Biochemist: Which surface of the target does this binder cover?

Structural biologist: The target is a DivIVA domain-containing protein from Streptomycetaceae. The binder, a nanobody, covers a largely hydrophobic loop, the helix beside it and nearby strand residues. Structures and binding outcomes here are all predictions, with no affinity measurements behind them.

Biochemist: The target sequence is: MADDFRGFEIARRGYDRAQVDDYLARLSTGTPHGTPPVFDIVRRGYDRTQVDARIAQLLNGGAGR

The starting nanobody is: EVQLVESGGGLVQAGDSLRLSCTASGRTLSTANVAWFRQAPGKEREFVSVILQLFNATDYADSVRGRFSISADSAKNTVYLQMNSLKPEDTAVYYCAVDERSPFVLVRTEDGYDHWGQGTQVTVSS

Where do they meet?

Structural biologist: Numbering runs straight along each chain, without an antibody scheme. The binder's CDR2 rests on target Pro36, while CDR3 follows the loop from Pro37 to Ile41 and reaches Arg13, Tyr15 and the helix. Changes are always in the binder, and each step is compared with the reference, the best design so far.

Biochemist: What comes of leucine 52 to glycine in CDR2, with aspartate 111 to asparagine and aspartate 114 to isoleucine in CDR3?

Structural biologist: Computed binding drops sharply. In the reference, Leu52 lies against target Pro36, Asp114 forms a salt bridge with target Arg13, and Asp111 grazes Arg13 and Ile41. The variant has no reliable placement. Losing a hydrophobic side chain and two negative charges near an arginine could each contribute.

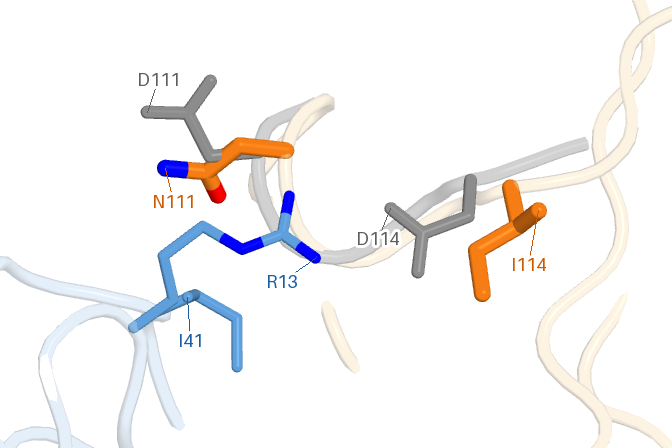
Aspartate 111 to asparagine and aspartate 114 to isoleucine near target Arg13 and Ile41, with old side chains gray, new ones orange and target residues blue. Dashes in these pictures mark polar contacts in a single prediction; only those that persist from model to model count as bonds in the text.

Biochemist: And aspartate 99 to serine with glycine 112 to glutamine, both in CDR3?

Structural biologist: The predicted effect is strongly negative. Both original residues engage target Arg48, Asp99 by a salt bridge and Gly112 through its backbone. No dependable pose emerges, perhaps because serine lacks the charge or glutamine crowds the loop.

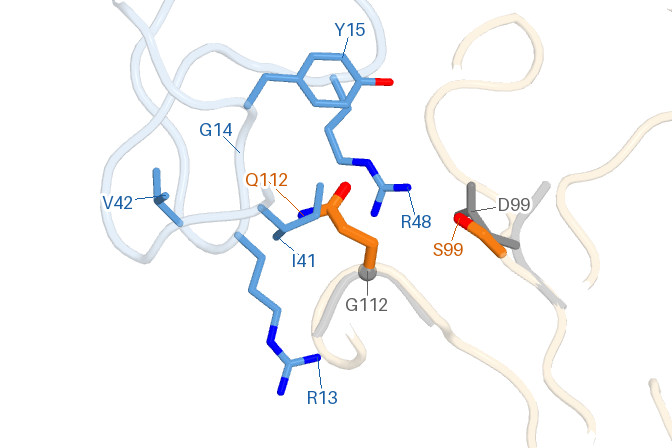
Aspartate 99 to serine and glycine 112 to glutamine, laid onto the reference pose near target Arg13, Tyr15 and Arg48.

Biochemist: What about arginine 101 to tyrosine and valine 105 to isoleucine?

Structural biologist: That is predicted to weaken binding greatly. Tyr101 still lies against target Arg48, without the opposing positive charge. Ile105 keeps valine's contacts with target Tyr15, Pro37 and Phe39, and adds Ile55. These contacts don't explain the loss, so the starting design remains the reference.

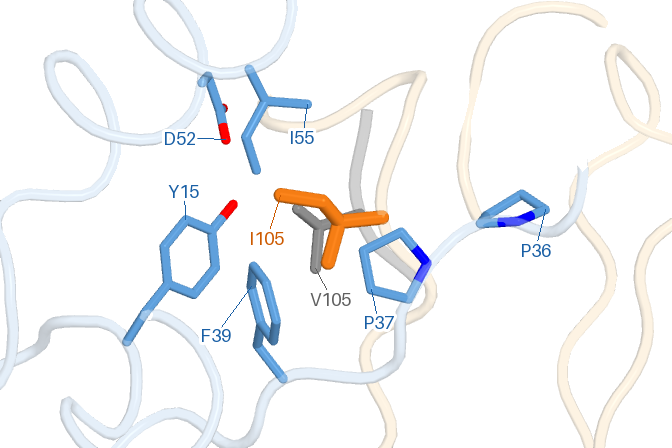
Valine 105 to isoleucine among target Tyr15, Pro37, Phe39 and Ile55.

Biochemist: How do proline 103 to arginine, leucine 106 to methionine and valine 107 to threonine fare?

Structural biologist: Computed binding goes up, and all three are carried forward. Met106 keeps leucine's contact with target Val38 and its backbone hydrogen bond to Pro37, adding packing on Pro36 and a backbone bond to Phe39. Thr107 touches target Ile41 as valine does, but its hydroxyl also bonds to the Phe39 backbone. Arg103 replaces proline's packing on target Asp52 with a backbone hydrogen bond.

Binder Phe104 loses target Ile55, and Val105 loses Pro37. Closer pairing with the target loop's backbone may outweigh that, though no single change can be credited.

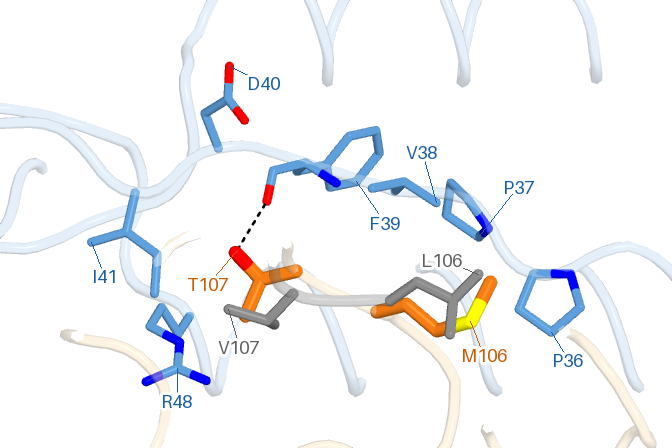
Leucine 106 to methionine and valine 107 to threonine along target Pro36 to Ile41.

Biochemist: What happens with serine 102 to glutamate and aspartate 111 to tryptophan?

Structural biologist: The pair is predicted to strengthen binding and joins the reference. Where Asp111 only skims the target, Trp111 lies against Arg13, Ile41, Val42 and Arg43. Its broad ring suits both aliphatic side chains and the hydrocarbon stems of arginines. Glu102 gives up serine's hydrogen bonds to target Tyr15 and Arg48 and finds no steady partner. Meanwhile, binder Phe55 gains contact with target Leu59, and Arg103 forms a salt bridge with Asp52, although it also nears the like-charged Arg48. Tryptophan looks the likelier contributor, but it isn't isolated.

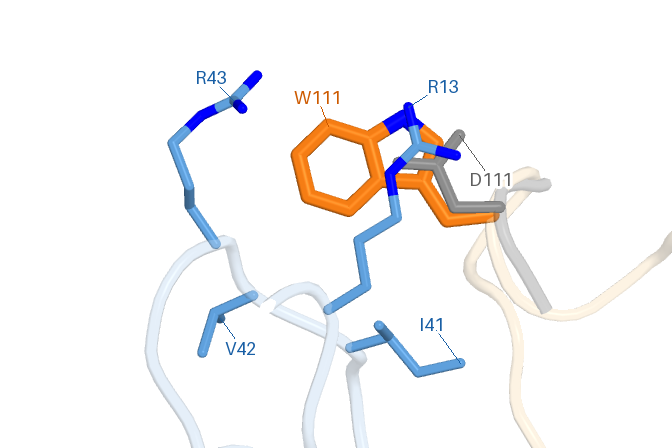
Aspartate 111 to tryptophan beside target Arg13, Ile41, Val42 and Arg43.

Biochemist: Then methionine 106 to tyrosine with tryptophan 111 to tyrosine?

Structural biologist: Computed binding falls steeply. Met106 rests on target Val38 amid the backbone pairing, and Trp111 covers the patch around Ile41. With the tyrosines, the complex is too uncertain to read. A rigid ring may fit poorly at 106, or a smaller ring may cover too little at 111.

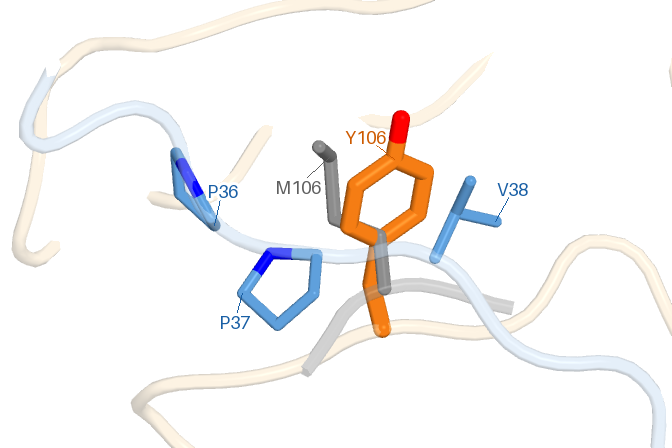
Methionine 106 to tyrosine beside target Pro36, Pro37 and Val38.

Biochemist: Take arginine 103 to glutamine, phenylalanine 104 to isoleucine and valine 105 to methionine.

Structural biologist: They have a large negative predicted effect, with no trustworthy pose. In the reference, Arg103 pairs with target Asp52, Phe104 sits on helix residues Ile55 and Ala56, and Val105 nestles between loop and helix. Removing the charge while reshaping both hydrophobic side chains probably disturbs the middle of the interface.

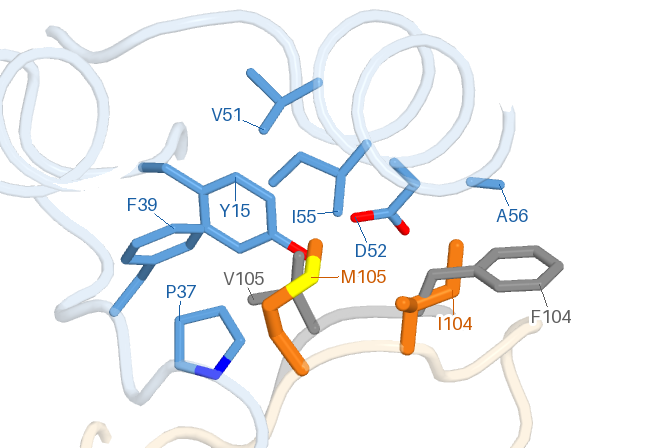
Phenylalanine 104 to isoleucine and valine 105 to methionine near target Tyr15, Phe39, Asp52 and Ile55.

Biochemist: What does arginine 101 to tyrosine do alone?

Structural biologist: It is predicted to weaken binding. In this reference, Arg101 hydrogen-bonds to target Thr49. Tyrosine makes no lasting contact, and binder Phe104 loses Ile55. Arginine's flexible, polar reach may suit this edge better. Tyrosine could therefore explain part of the earlier loss alongside Ile105, though the background differs.

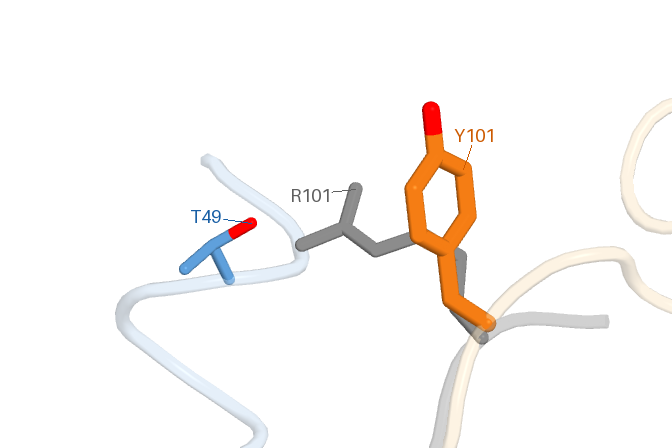
Arginine 101 to tyrosine near target Thr49.

Biochemist: And phenylalanine 55 to isoleucine in CDR2, with aspartate 99 to proline?

Structural biologist: Computed binding goes down a long way. Ile55 touches target Pro37 in place of Pro36 and Leu59, and Pro99 loses the salt bridge to Arg48. Binder Met106 gains target Pro36, but Leu52 leaves it, Asp59 leaves Val38, and Val105 loses its backbone bond to Asp52. CDR2 appears to be seated differently, and either change could be responsible.

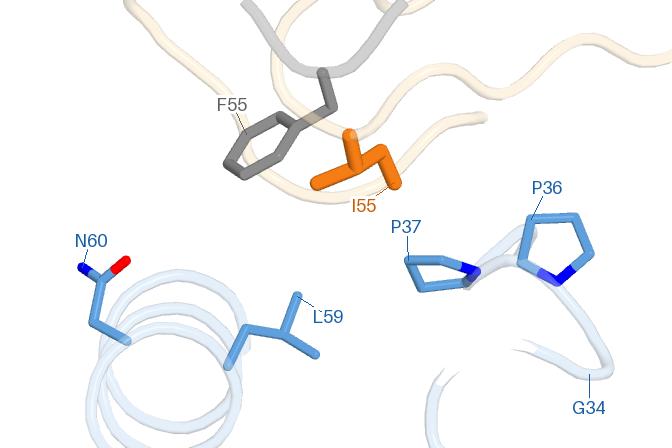
Phenylalanine 55 to isoleucine near target Pro36, Pro37 and Leu59.

Biochemist: How about arginine 108 to lysine?

Structural biologist: The predicted effect is negative. Arg108 only brushes target Val38, Phe39 and Asp40, whereas lysine packs against Val38 and keeps the charge. The contacts offer no clear reason for the decline.

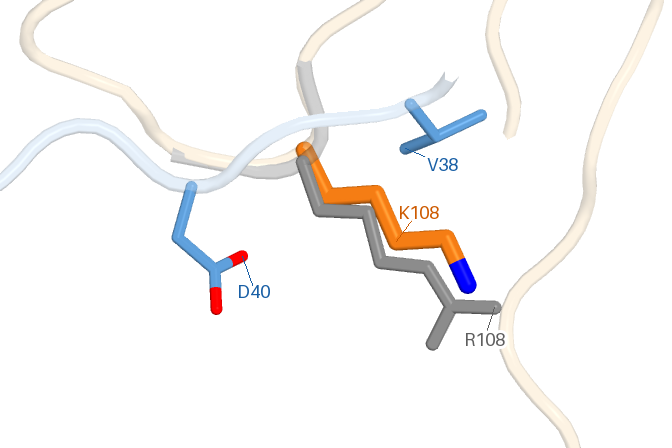
Arginine 108 to lysine near target Val38 and Asp40.

Biochemist: What of arginine 103 to proline and threonine 107 to valine, both starting residues?

Structural biologist: Restoring them is predicted to weaken binding substantially. Pro103 loses the salt bridge to target Asp52. Val107 still touches Ile41 but has no hydroxyl for the Phe39 backbone. Binder Phe104 also loses target Asp52 and Ile55, and Phe55 loses Leu59. This suggests that at least one of the two polar side chains matters.

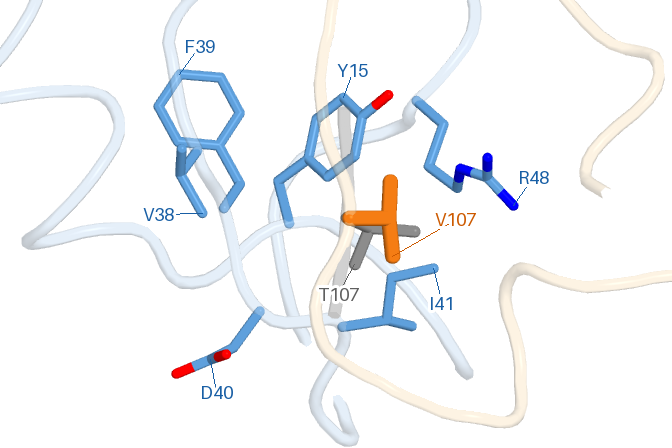
Threonine 107 to valine beside target Phe39 and Ile41.

Biochemist: And arginine 103 to tyrosine with threonine 109 to asparagine?

Structural biologist: Computed binding is much lower. Asn109 preserves threonine's packing and backbone-directed hydrogen bond at target Ile41, and adds Asp40. Tyr103 has no stable contact, while binder Phe104 trades target Asp52 and Ala56 for Pro36 and Pro37. The lost salt bridge is the more obvious suspect, since every replacement of Arg103 accompanies a decline, but none comes alone.

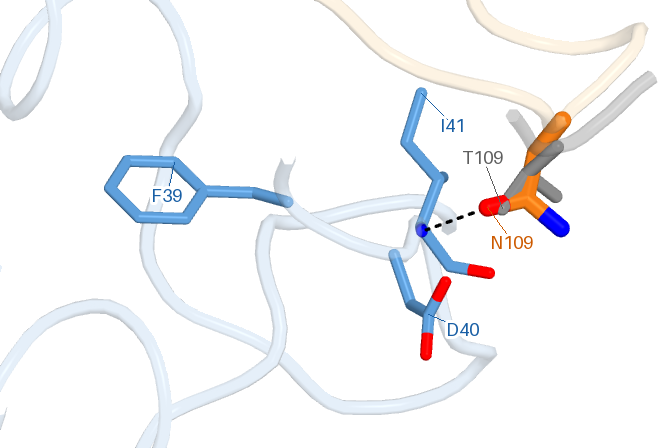
Threonine 109 to asparagine beside target Phe39, Asp40 and Ile41.

Biochemist: What follows from phenylalanine 55 to tyrosine?

Structural biologist: It is predicted to strengthen binding, so Tyr55 enters the reference. The ring stays on target Pro36 but no longer touches Leu59. Binder Phe104 gains target Thr35 and Pro36 while leaving Ala56, Arg103 packs against Asp52, and the backbone bonds from Phe104 and Val105 to Asp52 disappear. The new hydroxyl has no evident partner, so the benefit may come indirectly from this repacking.

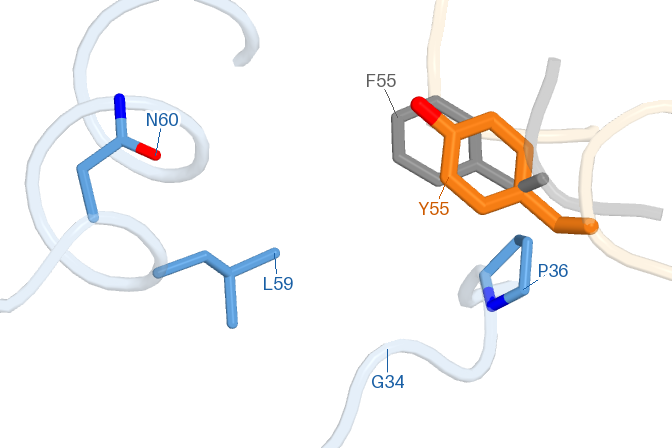
Phenylalanine 55 to tyrosine near target Gly34, Pro36 and Leu59.

Biochemist: What about tyrosine 55 to glutamate with valine 105 to threonine?

Structural biologist: The predicted effect is heavily negative, and no convincing pose remains. Tyr55 covers target Pro36, while Val105 sits among Tyr15, Pro37 and Phe39. A charge at the first site and a hydroxyl at the second would both be poor matches for such nonpolar surfaces.

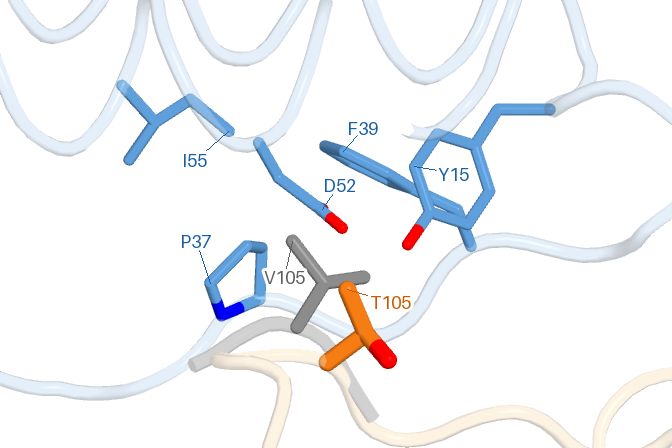
Valine 105 to threonine, laid onto the reference pose among target Tyr15, Pro37 and Phe39.

Biochemist: And tyrosine 55 to methionine?

Structural biologist: Computed binding goes down. Methionine still touches target Pro36, but binder Phe104 leaves Thr35 and Pro36 for Ala56, Arg103 loses its packing on Asp52, and the backbone bonds to Asp52 return. That resembles the arrangement with phenylalanine, supporting the idea that tyrosine helps by influencing how CDR3 sits.

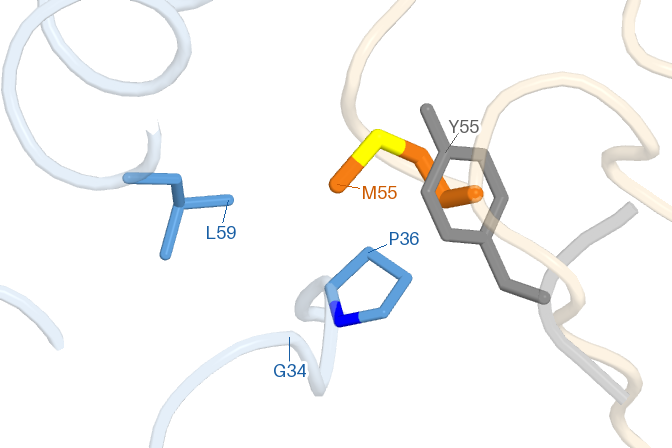
Tyrosine 55 to methionine near target Gly34, Pro36 and Leu59.

Biochemist: What do valine 105 to threonine and arginine 108 to aspartate give?

Structural biologist: They are predicted to weaken binding severely, leaving the pose unresolved. Threonine again brings a hydroxyl to valine's hydrophobic site. Arg108 makes only glancing contact with target Val38 and Phe39, but aspartate there might be repelled by nearby Asp40. Their shares can't be separated.

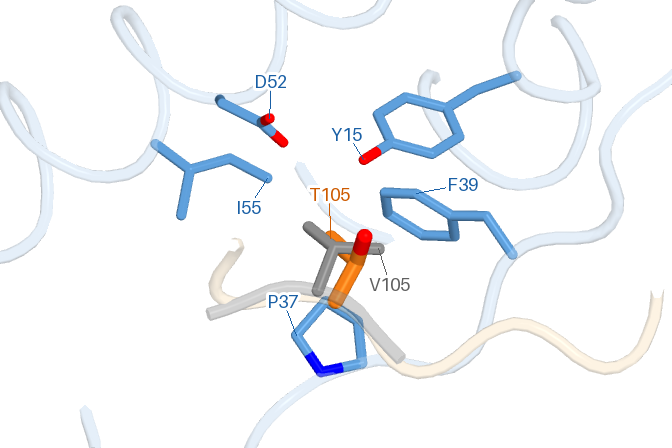
Valine 105 to threonine, laid onto the reference pose near target Tyr15, Phe39 and Ile55.

Biochemist: Which design comes out best overall?

Structural biologist: The one carrying Tyr55, Glu102, Arg103, Met106, Thr107 and Trp111. Its interface is confidently modelled, and its predicted binding is far stronger than the starting design's.

Its sequence is: EVQLVESGGGLVQAGDSLRLSCTASGRTLSTANVAWFRQAPGKEREFVSVILQLYNATDYADSVRGRFSISADSAKNTVYLQMNSLKPEDTAVYYCAVDERERFVMTRTEWGYDHWGQGTQVTVSS

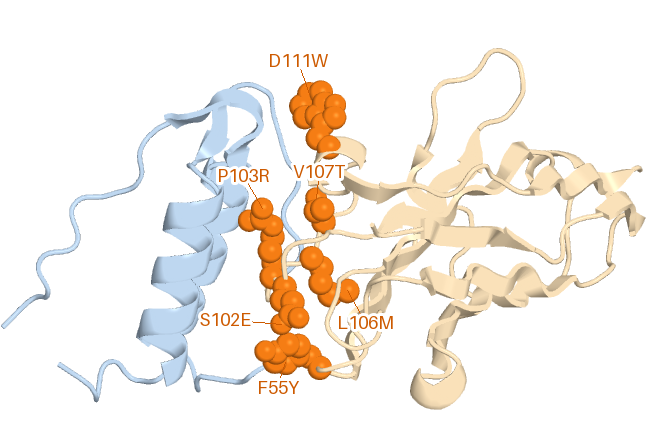
The whole final complex, with the target pale blue, the binder pale orange and side chains that differ from the start as orange spheres.

Biochemist: So what does this target want from a binder?

Structural biologist: The predictions favor a CDR3 that pairs with the target loop's backbone, through the main chain of Met106 and the hydroxyls of Thr107 and Thr109. Around that, they favor hydrophobic cover: Phe104 between loop and helix, compact Val105 against target Tyr15, Pro37 and Phe39, and broad Trp111 over Arg13 and Ile41 to Arg43. Binder Arg103 supplies a positive charge for target Asp52, and Tyr55 joins Leu52 on target Pro36.

Single changes argue against methionine at 55, tyrosine at 101 and lysine at 108. Combined changes suggest, less firmly, avoiding polar or larger side chains at 105, a negative charge at 55 or 108, and the loss of Asp99 or Arg103.